# Designing an antibody Fv against the molybdopterin synthase sulfur carrier subunit

The target is the molybdopterin synthase sulfur carrier subunit: MKTVTIRYFASIREALGTGSESLQTPAATVGALREQLMSRSDAAAQVLAASKAVRMALNQDICDADAVLSNGDEVAFFPPVTGG

The starting Fv, numbered sequentially along each chain: VH: EVQLVQSGAEVKKPGESLKISCKGSGYTSSIKMDGWVRQMPGKGLEWMGIIFMGSSPPRYSPSFQGQVTISADKSISTAYLQWSSLKASDTAMYYCARWQIDFEDDEEHFYWGQGTLVTVSS VL: QSVLTQPPSVSGAPGQRVTISCTGSSSIIGDGDYVHWYQQLPGTAPKLLIYGDNIRLSGVPDRFSGSKSGTSASLAITGLQSEDEADYYCQSFDDSLDEIVFGGGTKLTVL

Computed backbone of the complex, before any changes:
């Protein structure tokens, strides 16, 4: 188990009603964490869905779903303004 | 207050190279995505391409692929647009635009530079 | 030629409501794609007004609003003022071409 900080921006923050949370997770990657978050609520499933244009960052650097999580990491989810 | 400051106007001849810049100030703890936009005299806005500051490669609109090079230096919050060989048809205003995610205040911002006028003529 | 279609011009009197449409195919303006709106005042750089279809940036008056339905998006301006005279652009992402696209722009004239 590792503790991570999760940040939500823009329309994702608005849909989830929060911009930040701390979470203990067994997720090995950012992609696994995203799927775990989707399983928690209908709102999260909708805004974080694989079909949505969602960008991810690990420790303030853009990453993909395969990025490895470590204890104390910060993960951000946000839609890009350009639509992609 | 964060602003994007672009390099000054350029008067060039066909065949010359050029590199223009777009520098931001403000929060250091942020994700920055910079886009370049062309506006030809009396015309609308055209996206040329985008770059995330850091490890990501630039991504180009098909009309501009191979025509320009987009790059960035994250350490000085600066994005670049460059031509290896200018044409008269490159005469236009060039804007940078930045989508910025700020971790310090948990906010997102969008900024435009003031523009760089590039004039290419004999 | 733009794949996002905007009327070339619209006009209104002070205090009136105007709308600016932005129409594209389902691959451009669809369920998974967001529409953004920019204002360009004469002689100035553009600025973002509305992103994510309907989210106003901080400092943008609430008389500006965005909406999207089907393959069409709209920017509405109520209580029209002379300083609203500008060019307005919609912008989205074309999924089929994997490309960022602007609309052709709409010139708003205030009586």
């Amino acid at each position: 188990m590792k503790t991570v900080t999760i940040r939500y921006f823009a329309s994702i923050r608005e849909a989830l009603g929060t911009g930040s949370e701390s979470l203990q997770t067994p997720a090995a990657t950012v992609g696994a964490l995203r799927e775990q978050l989707m399983s928690r609520s209908d709102a999260a499933a909708q805004v974080l869905a694989a079909s949505k244009a969602v960008r991810m960052a690990l420790n303030q650097d853009i990453c993909d779903a395969d990025a490895v999580l470590s204890n104390g990491d910060e993960v951000a989810f946000f839609p890009p303004v350009t639509g992609g | 207050e964060v602003q994007l400051v672009q390099s000054g106007a350029e008067v060039k001849k066909p065949g010359e190279s050029l590199k223009i810049s777009c520098k931001g100030s403000g929060y250091t703890s942020s994700i920055k995505m910079d886009g370049w936009v062309r506006q030809m005299p009396g015309k609308g806005l055209e996206w040329m391409g985008i770059i995330f500051m850091g490890s990501s490669p630039p991504r180009y609109s098909p009309s501009f692929q191979g025509q320009v090079t987009i790059s960035a230096d994250k350490s000085i919050s600066t994005a670049y647009l460059q031509w290896s060989s200018l044409k008269a048809s490159d005469t236009a205003m060039y804007y940078c635009a930045r989508w910025q995610i700020d971790f310090e205040d948990d906010e997102e911002h969008f900024y435009w530079g003031q523009g760089t006028l590039v004039t290419v003529s004999s | 030629q733009s794949v996002l279609t905007q009327p070339p011009s619209v006009s209104g009197a002070p205090g009136q409501r105007v709308t600016i449409s932005c129409t594209g195919s389902s691959s451009i303006i669809g369920d998974g794609d967001y529409v953004h709106w920019y204002q360009q005042l004469p002689g100035t750089a553009p600025k973002l007004l509305i992103y994510g279809d309907n989210i106003r940036l901080s400092g943008v008056p609430d008389r500006f609003s965005g909406s999207k339905s089907g393959t069409s998006a709209s920017l509405a301006i109520t209580g029209l003022q002379s300083e609203d005279e500008a060019d307005y652009y919609c912008q989205s992402f074309d999924d089929s071409l994997d490309e960022i696209v602007f609309g052709g722009g709409t010139k708003l004239t205030v009586l």

All structures and binding effects described here are computed predictions, not measurements.

1. Variant VH D102G, modelled against the target, shows a large loss in affinity relative to the starting design, our first reference. In CDR-H3, VH D102 only grazes target R7, yet with glycine the complex cannot be modelled reliably. So faint a contact does not explain the loss; the aspartate may instead help shape the loop.

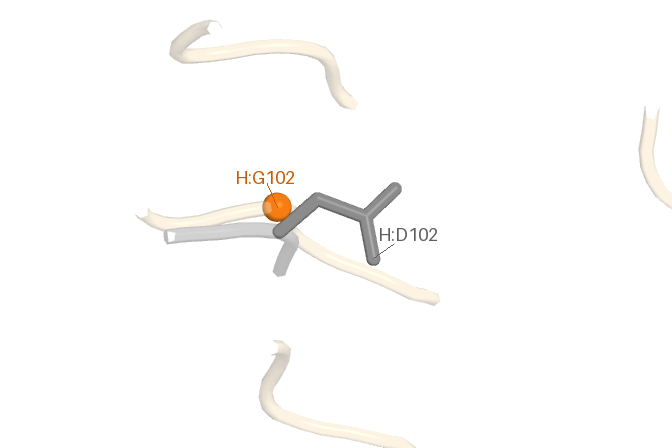
Close-up of VH D102G, with the old side chain gray and the new residue orange; target residues, blue elsewhere, are too distant to appear. These views use one predicted model apiece and draw its polar contacts as dashes; the text follows the consensus of the predictions, so the two can differ.

2. With VL F93V, predicted binding goes down. Neither side chain keeps a contact with the target from this CDR-L3 position, so the contacts offer no explanation. The ring may support neighbouring binder residues in a way the smaller valine cannot. The reference stands.

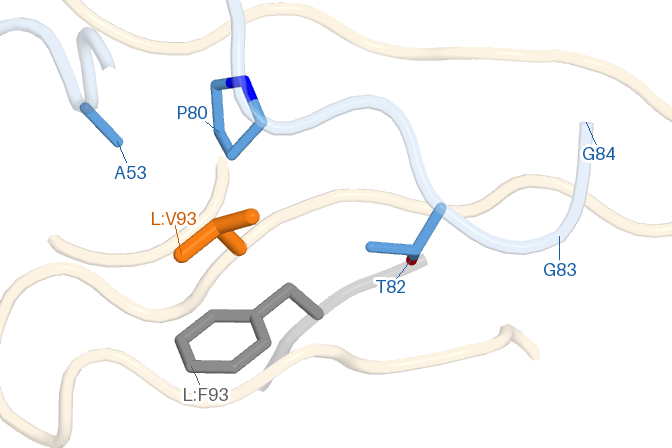
VL F93V with target A53, P80, T82, G83 and G84.

3. The VH D102P variant is predicted to lose much of its affinity. As with glycine, no dependable bound structure emerges. Since both a flexible and a rigid replacement fare badly, CDR-H3 plausibly depends on the aspartate for its conformation, and VH D102 stays.

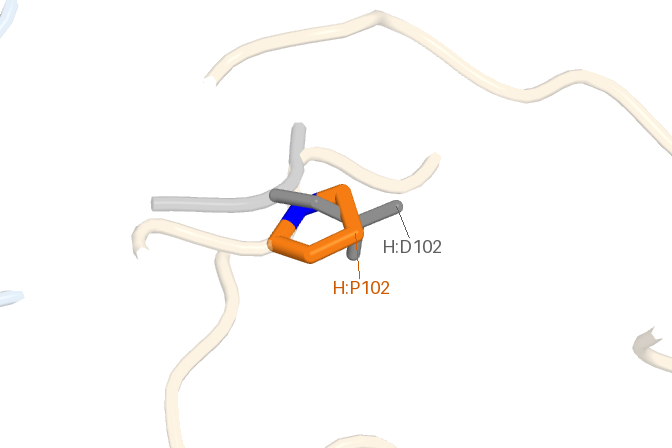
VH D102P, with no target residue near enough to draw.

4. The variant combining VH F52Y and VL I100A is expected to bind more tightly than the reference. In CDR-H2, the ring stays against target I62, leaves target R55 and, now bearing a hydroxyl, hydrogen-bonds to the backbone of target G84. In CDR-L3, the small alanine rests on target G83, where isoleucine only brushed target T82. VH W99 and VL Q91 also gain hydrogen bonds to the backbone of the target's C-terminal tail. Neither change can be credited alone, and both are carried forward.

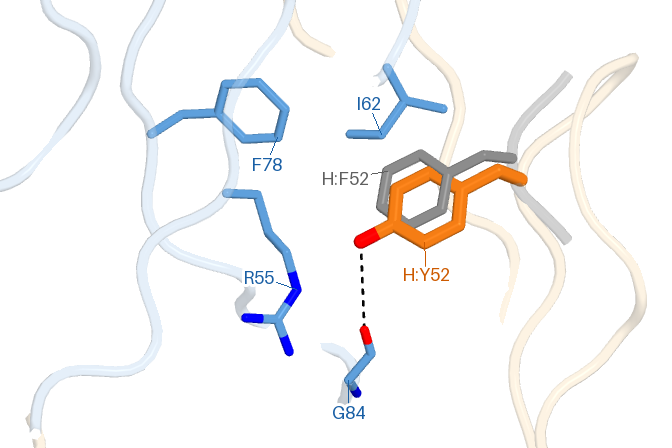
VH F52Y with target R55, I62, F78 and G84.

5. Following VH S55N/P57V/I101L, the modelled complex is more stable. Contacts at the changed positions do not show why: in CDR-H2, residue 55 still skims target I62 and residue 57 still has no lasting partner, while the CDR-H3 leucine covers target F9 and F78 as isoleucine did. Elsewhere, VH S30 gains a backbone hydrogen bond to target Q60 and VH I50 meets target T82, while VH W99 releases target A10 and P79. The interface may have settled differently. All three changes join the reference.

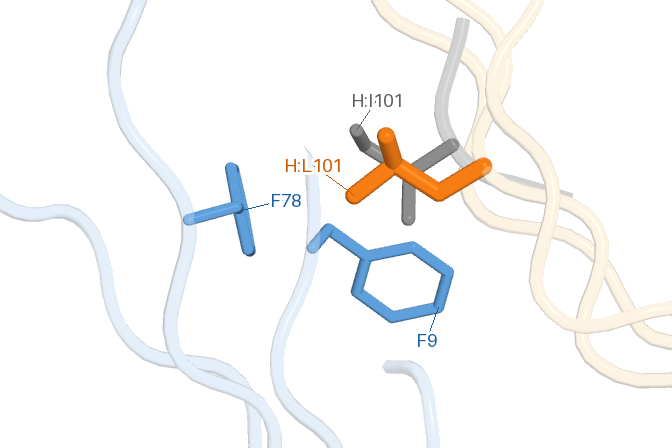
VH I101L with target F9 and F78.

6. Variant VH S29N/M33E with VL I55K shows a computed loss in affinity. In CDR-H1, residue 29 loses its hydrogen bond to target Q60, and residue 33 trades packing against target F78 for a hydrogen bond to the backbone of target T82. In CDR-L2, lysine forms a salt bridge with target E14 but gives up isoleucine's fit against target A10, S11 and E14. The new polar contacts may not repay the lost packing, though no single change is isolated. None is kept.

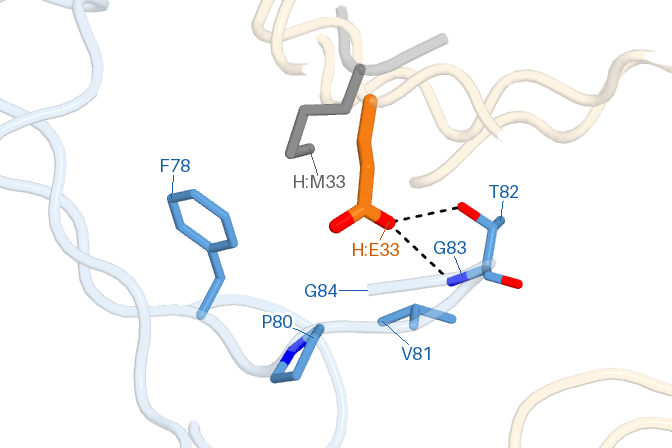
VH M33E with target F78 and tail residues P80 to G84.

7. With VL Y34D/H36R/F93Y, predicted binding falls. In CDR-L1, aspartate keeps the hydrogen bond to target S11 but no longer lies against it, and arginine loses histidine's bond to the backbone of target P80. The CDR-L3 tyrosine gains a hydrogen bond to target R55 and contact with target P80. Meanwhile, VH M33 leaves target F78 and VH Y52 loses its bond to target G84, suggesting that the disturbance spreads across both chains. The reference is unchanged.

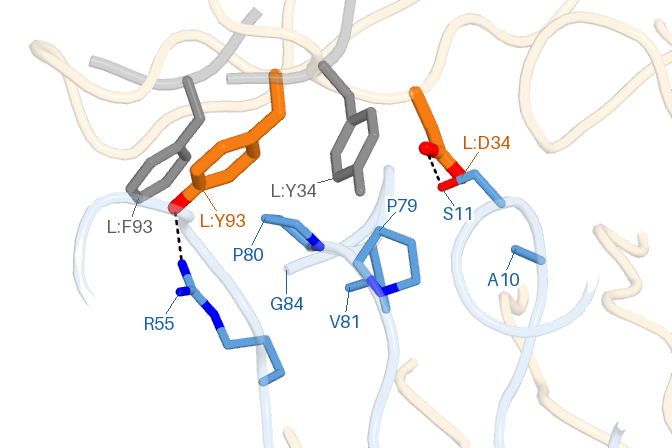
VL Y34D/F93Y with target residues including S11, R55, P79 and P80.

8. The VH M33E variant, with no accompanying change, is predicted to lose affinity. Glutamate hydrogen-bonds to target T82 and G83, but methionine's contact with target F78 disappears. Burying a carboxylate means stripping away its water, and that cost, with the lost hydrophobic contact, probably outweighs the added bonds. Methionine stays.

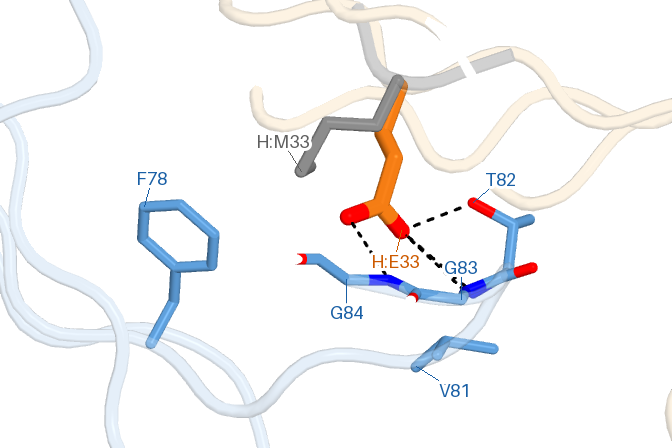
VH M33E with target F78, V81, T82, G83 and G84.

9. The VL D33N variant is expected to bind about as tightly as the reference. The CDR-L1 aspartate only grazes target K52 and A53, and asparagine holds no consistent contact, although the backbone of VL D31 gains a hydrogen bond to target K52. The charge at this edge appears to matter little, and the change is not adopted.

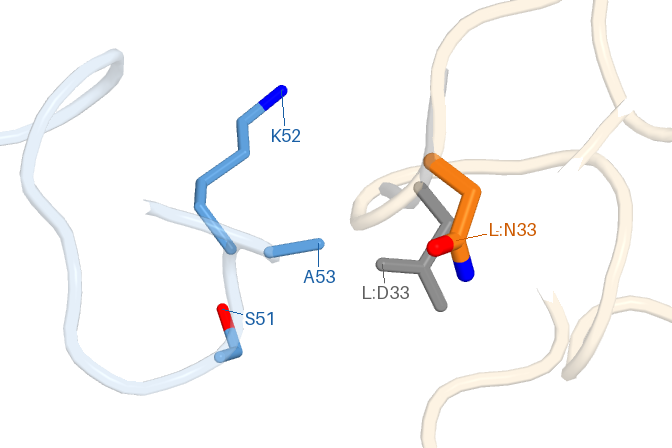
VL D33N with target S51, K52 and A53.

10. Following VH F103E, the complex is predicted to be less stable. The CDR-H3 phenylalanine lies across target R7, F9, Q60, E74 and A76. Glutamate preserves the backbone hydrogen bond to target R7 but packs only against target Q60, and it brings a negative charge close to target E74. Lost packing and repulsion probably both contribute, so the ring is retained.

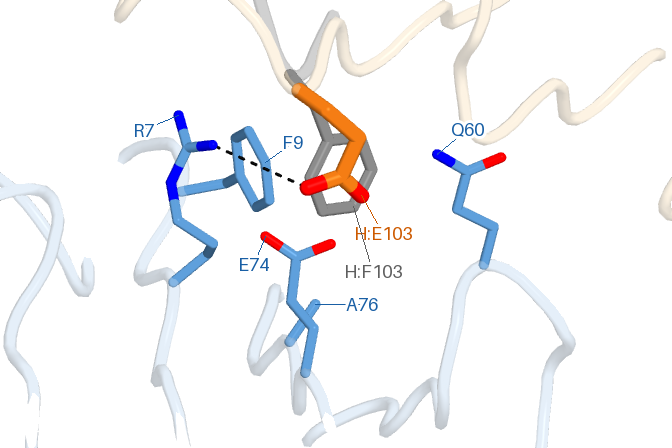
VH F103E with target R7, F9, Q60, E74 and A76.

11. Variant VH Y52F, modelled against the target, shows essentially no change in affinity. This reversion removes the hydrogen bond to target G84 while leaving the ring on target I62. The hydroxyl therefore seems dispensable here. That hints that VL I100A mattered in variant 4, although the surrounding sequence has since changed. The reference keeps tyrosine.

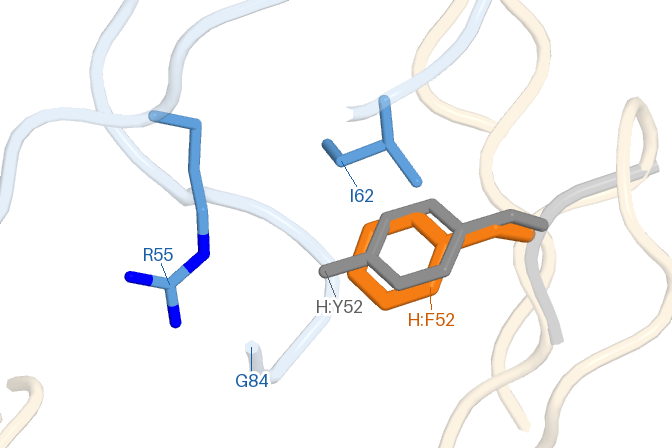
VH Y52F with target R55, I62 and G84.

12. With VH S29N alone, predicted binding goes up. Both serine and asparagine hydrogen-bond to target Q60, so the local contact does not explain the gain. Farther away, VL F93 settles on target P80 and VL D98 forms a salt bridge with target R55, while VL I55 leaves target S11, perhaps reflecting a small shift of the Fv. The change is carried forward. It was also part of variant 6, which shows how a combination can hide a useful change.

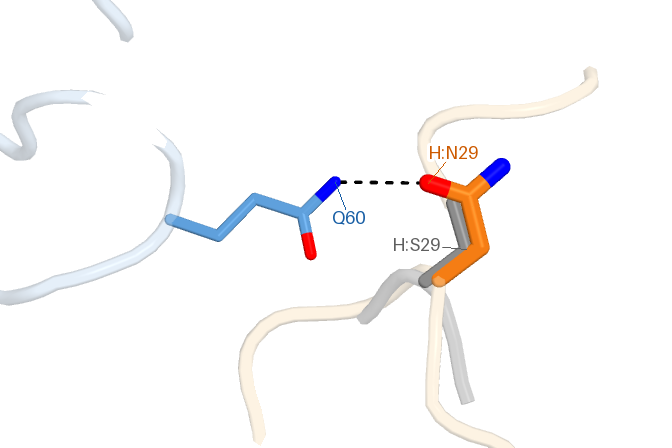
VH S29N with target Q60.

13. The VH N55F/F103W/E108K variant suffers a large predicted loss of affinity and yields no trustworthy bound arrangement. In the reference, VH E108 in CDR-H3 forms a salt bridge with target R13 and bonds to the backbone of target A10, VH F103 covers its broad patch, and VH N55 skims target I62. Lysine could repel target R13, and either added bulk could crowd the interface, but these effects cannot be separated. All three changes are dropped.

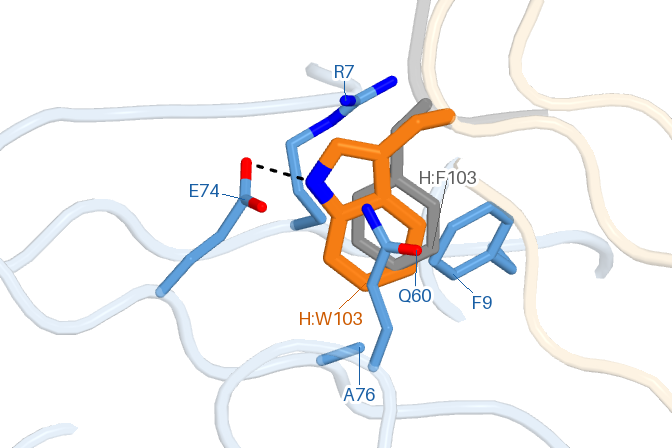
VH F103W with target R7, F9, Q60, E74 and A76.

14. The VH G54N variant is computed to bind more tightly than the reference. Glycine has no regular partner at this CDR-H2 position, whereas asparagine rests against target Q60 and hydrogen-bonds to its backbone. Its neighbours engage too: VH N55 meets target D61 and bonds to the backbone of target I62, and VH Y52 reaches target F78. Small amides seem well suited to the exposed backbone of this target loop. The variant becomes the reference.

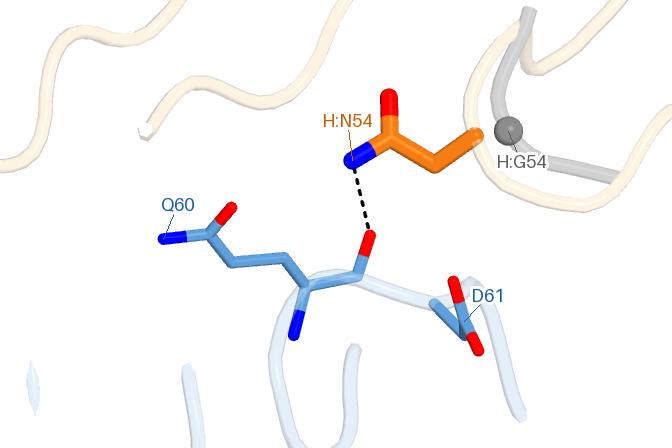
VH G54N with target Q60 and D61.

15. Following VH I31L/M33L/V57P, the modelled complex is less stable. VH residue 31 keeps target F78 but loses target Q60, VH residue 33 moves from target F78 to G84, and proline gives up the contact valine now makes with target I62. VH I50 also parts from the target's tail. The replacements are all nonpolar, so shape is the likelier problem, though their individual shares are unknown. The reference stands.

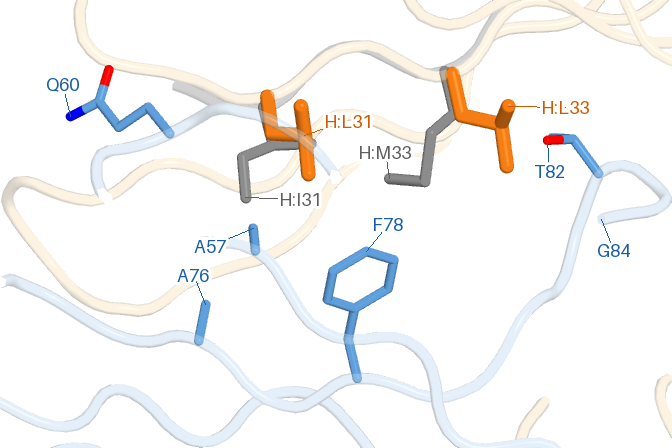
VH I31L/M33L with target residues including Q60, F78, T82 and G84.

The best design is variant 14, which carries VH S29N/F52Y/G54N/S55N/P57V/I101L and VL I100A. Its interface is modelled with confidence, and it is predicted to bind far better than the starting Fv.

Its sequence is: VH: EVQLVQSGAEVKKPGESLKISCKGSGYTNSIKMDGWVRQMPGKGLEWMGIIYMNNSVPRYSPSFQGQVTISADKSISTAYLQWSSLKASDTAMYYCARWQLDFEDDEEHFYWGQGTLVTVSS VL: QSVLTQPPSVSGAPGQRVTISCTGSSSIIGDGDYVHWYQQLPGTAPKLLIYGDNIRLSGVPDRFSGSKSGTSASLAITGLQSEDEADYYCQSFDDSLDEAVFGGGTKLTVL

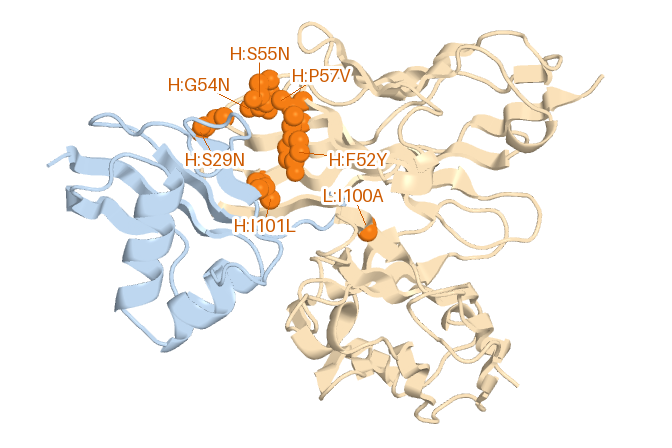
The whole final complex, with the target pale blue, the binder pale orange and side chains that differ from the start as orange spheres.

The predictions favor a binder that covers the target's exposed strand residues with hydrophobic side chains: VH I31, M33 and L101 on target F78, and VH L101 and the aromatic F103 on target F9. Along the target's tail, from V81 to G84, the favored design places VH W47, I50 and W99, together with a small residue at VL 100. Either phenylalanine or tyrosine serves at VH 52, against target I62.

Around this core, the predictions favor asparagines at VH 29 and 54 for hydrogen bonding to target Q60, with VH N55 engaging the same loop. Acidic VH D106, VH E108 and VL D98 pair with target R7, R13 and R55, respectively.

The predictions argue against glutamate at VH 33 or 103, even where it adds hydrogen bonds, and, less directly, against reversing the charge at VH 108. They also disfavor glycine or proline at VH 102 and valine at VL 93, where the original residues matter despite making little contact with the target in the starting design.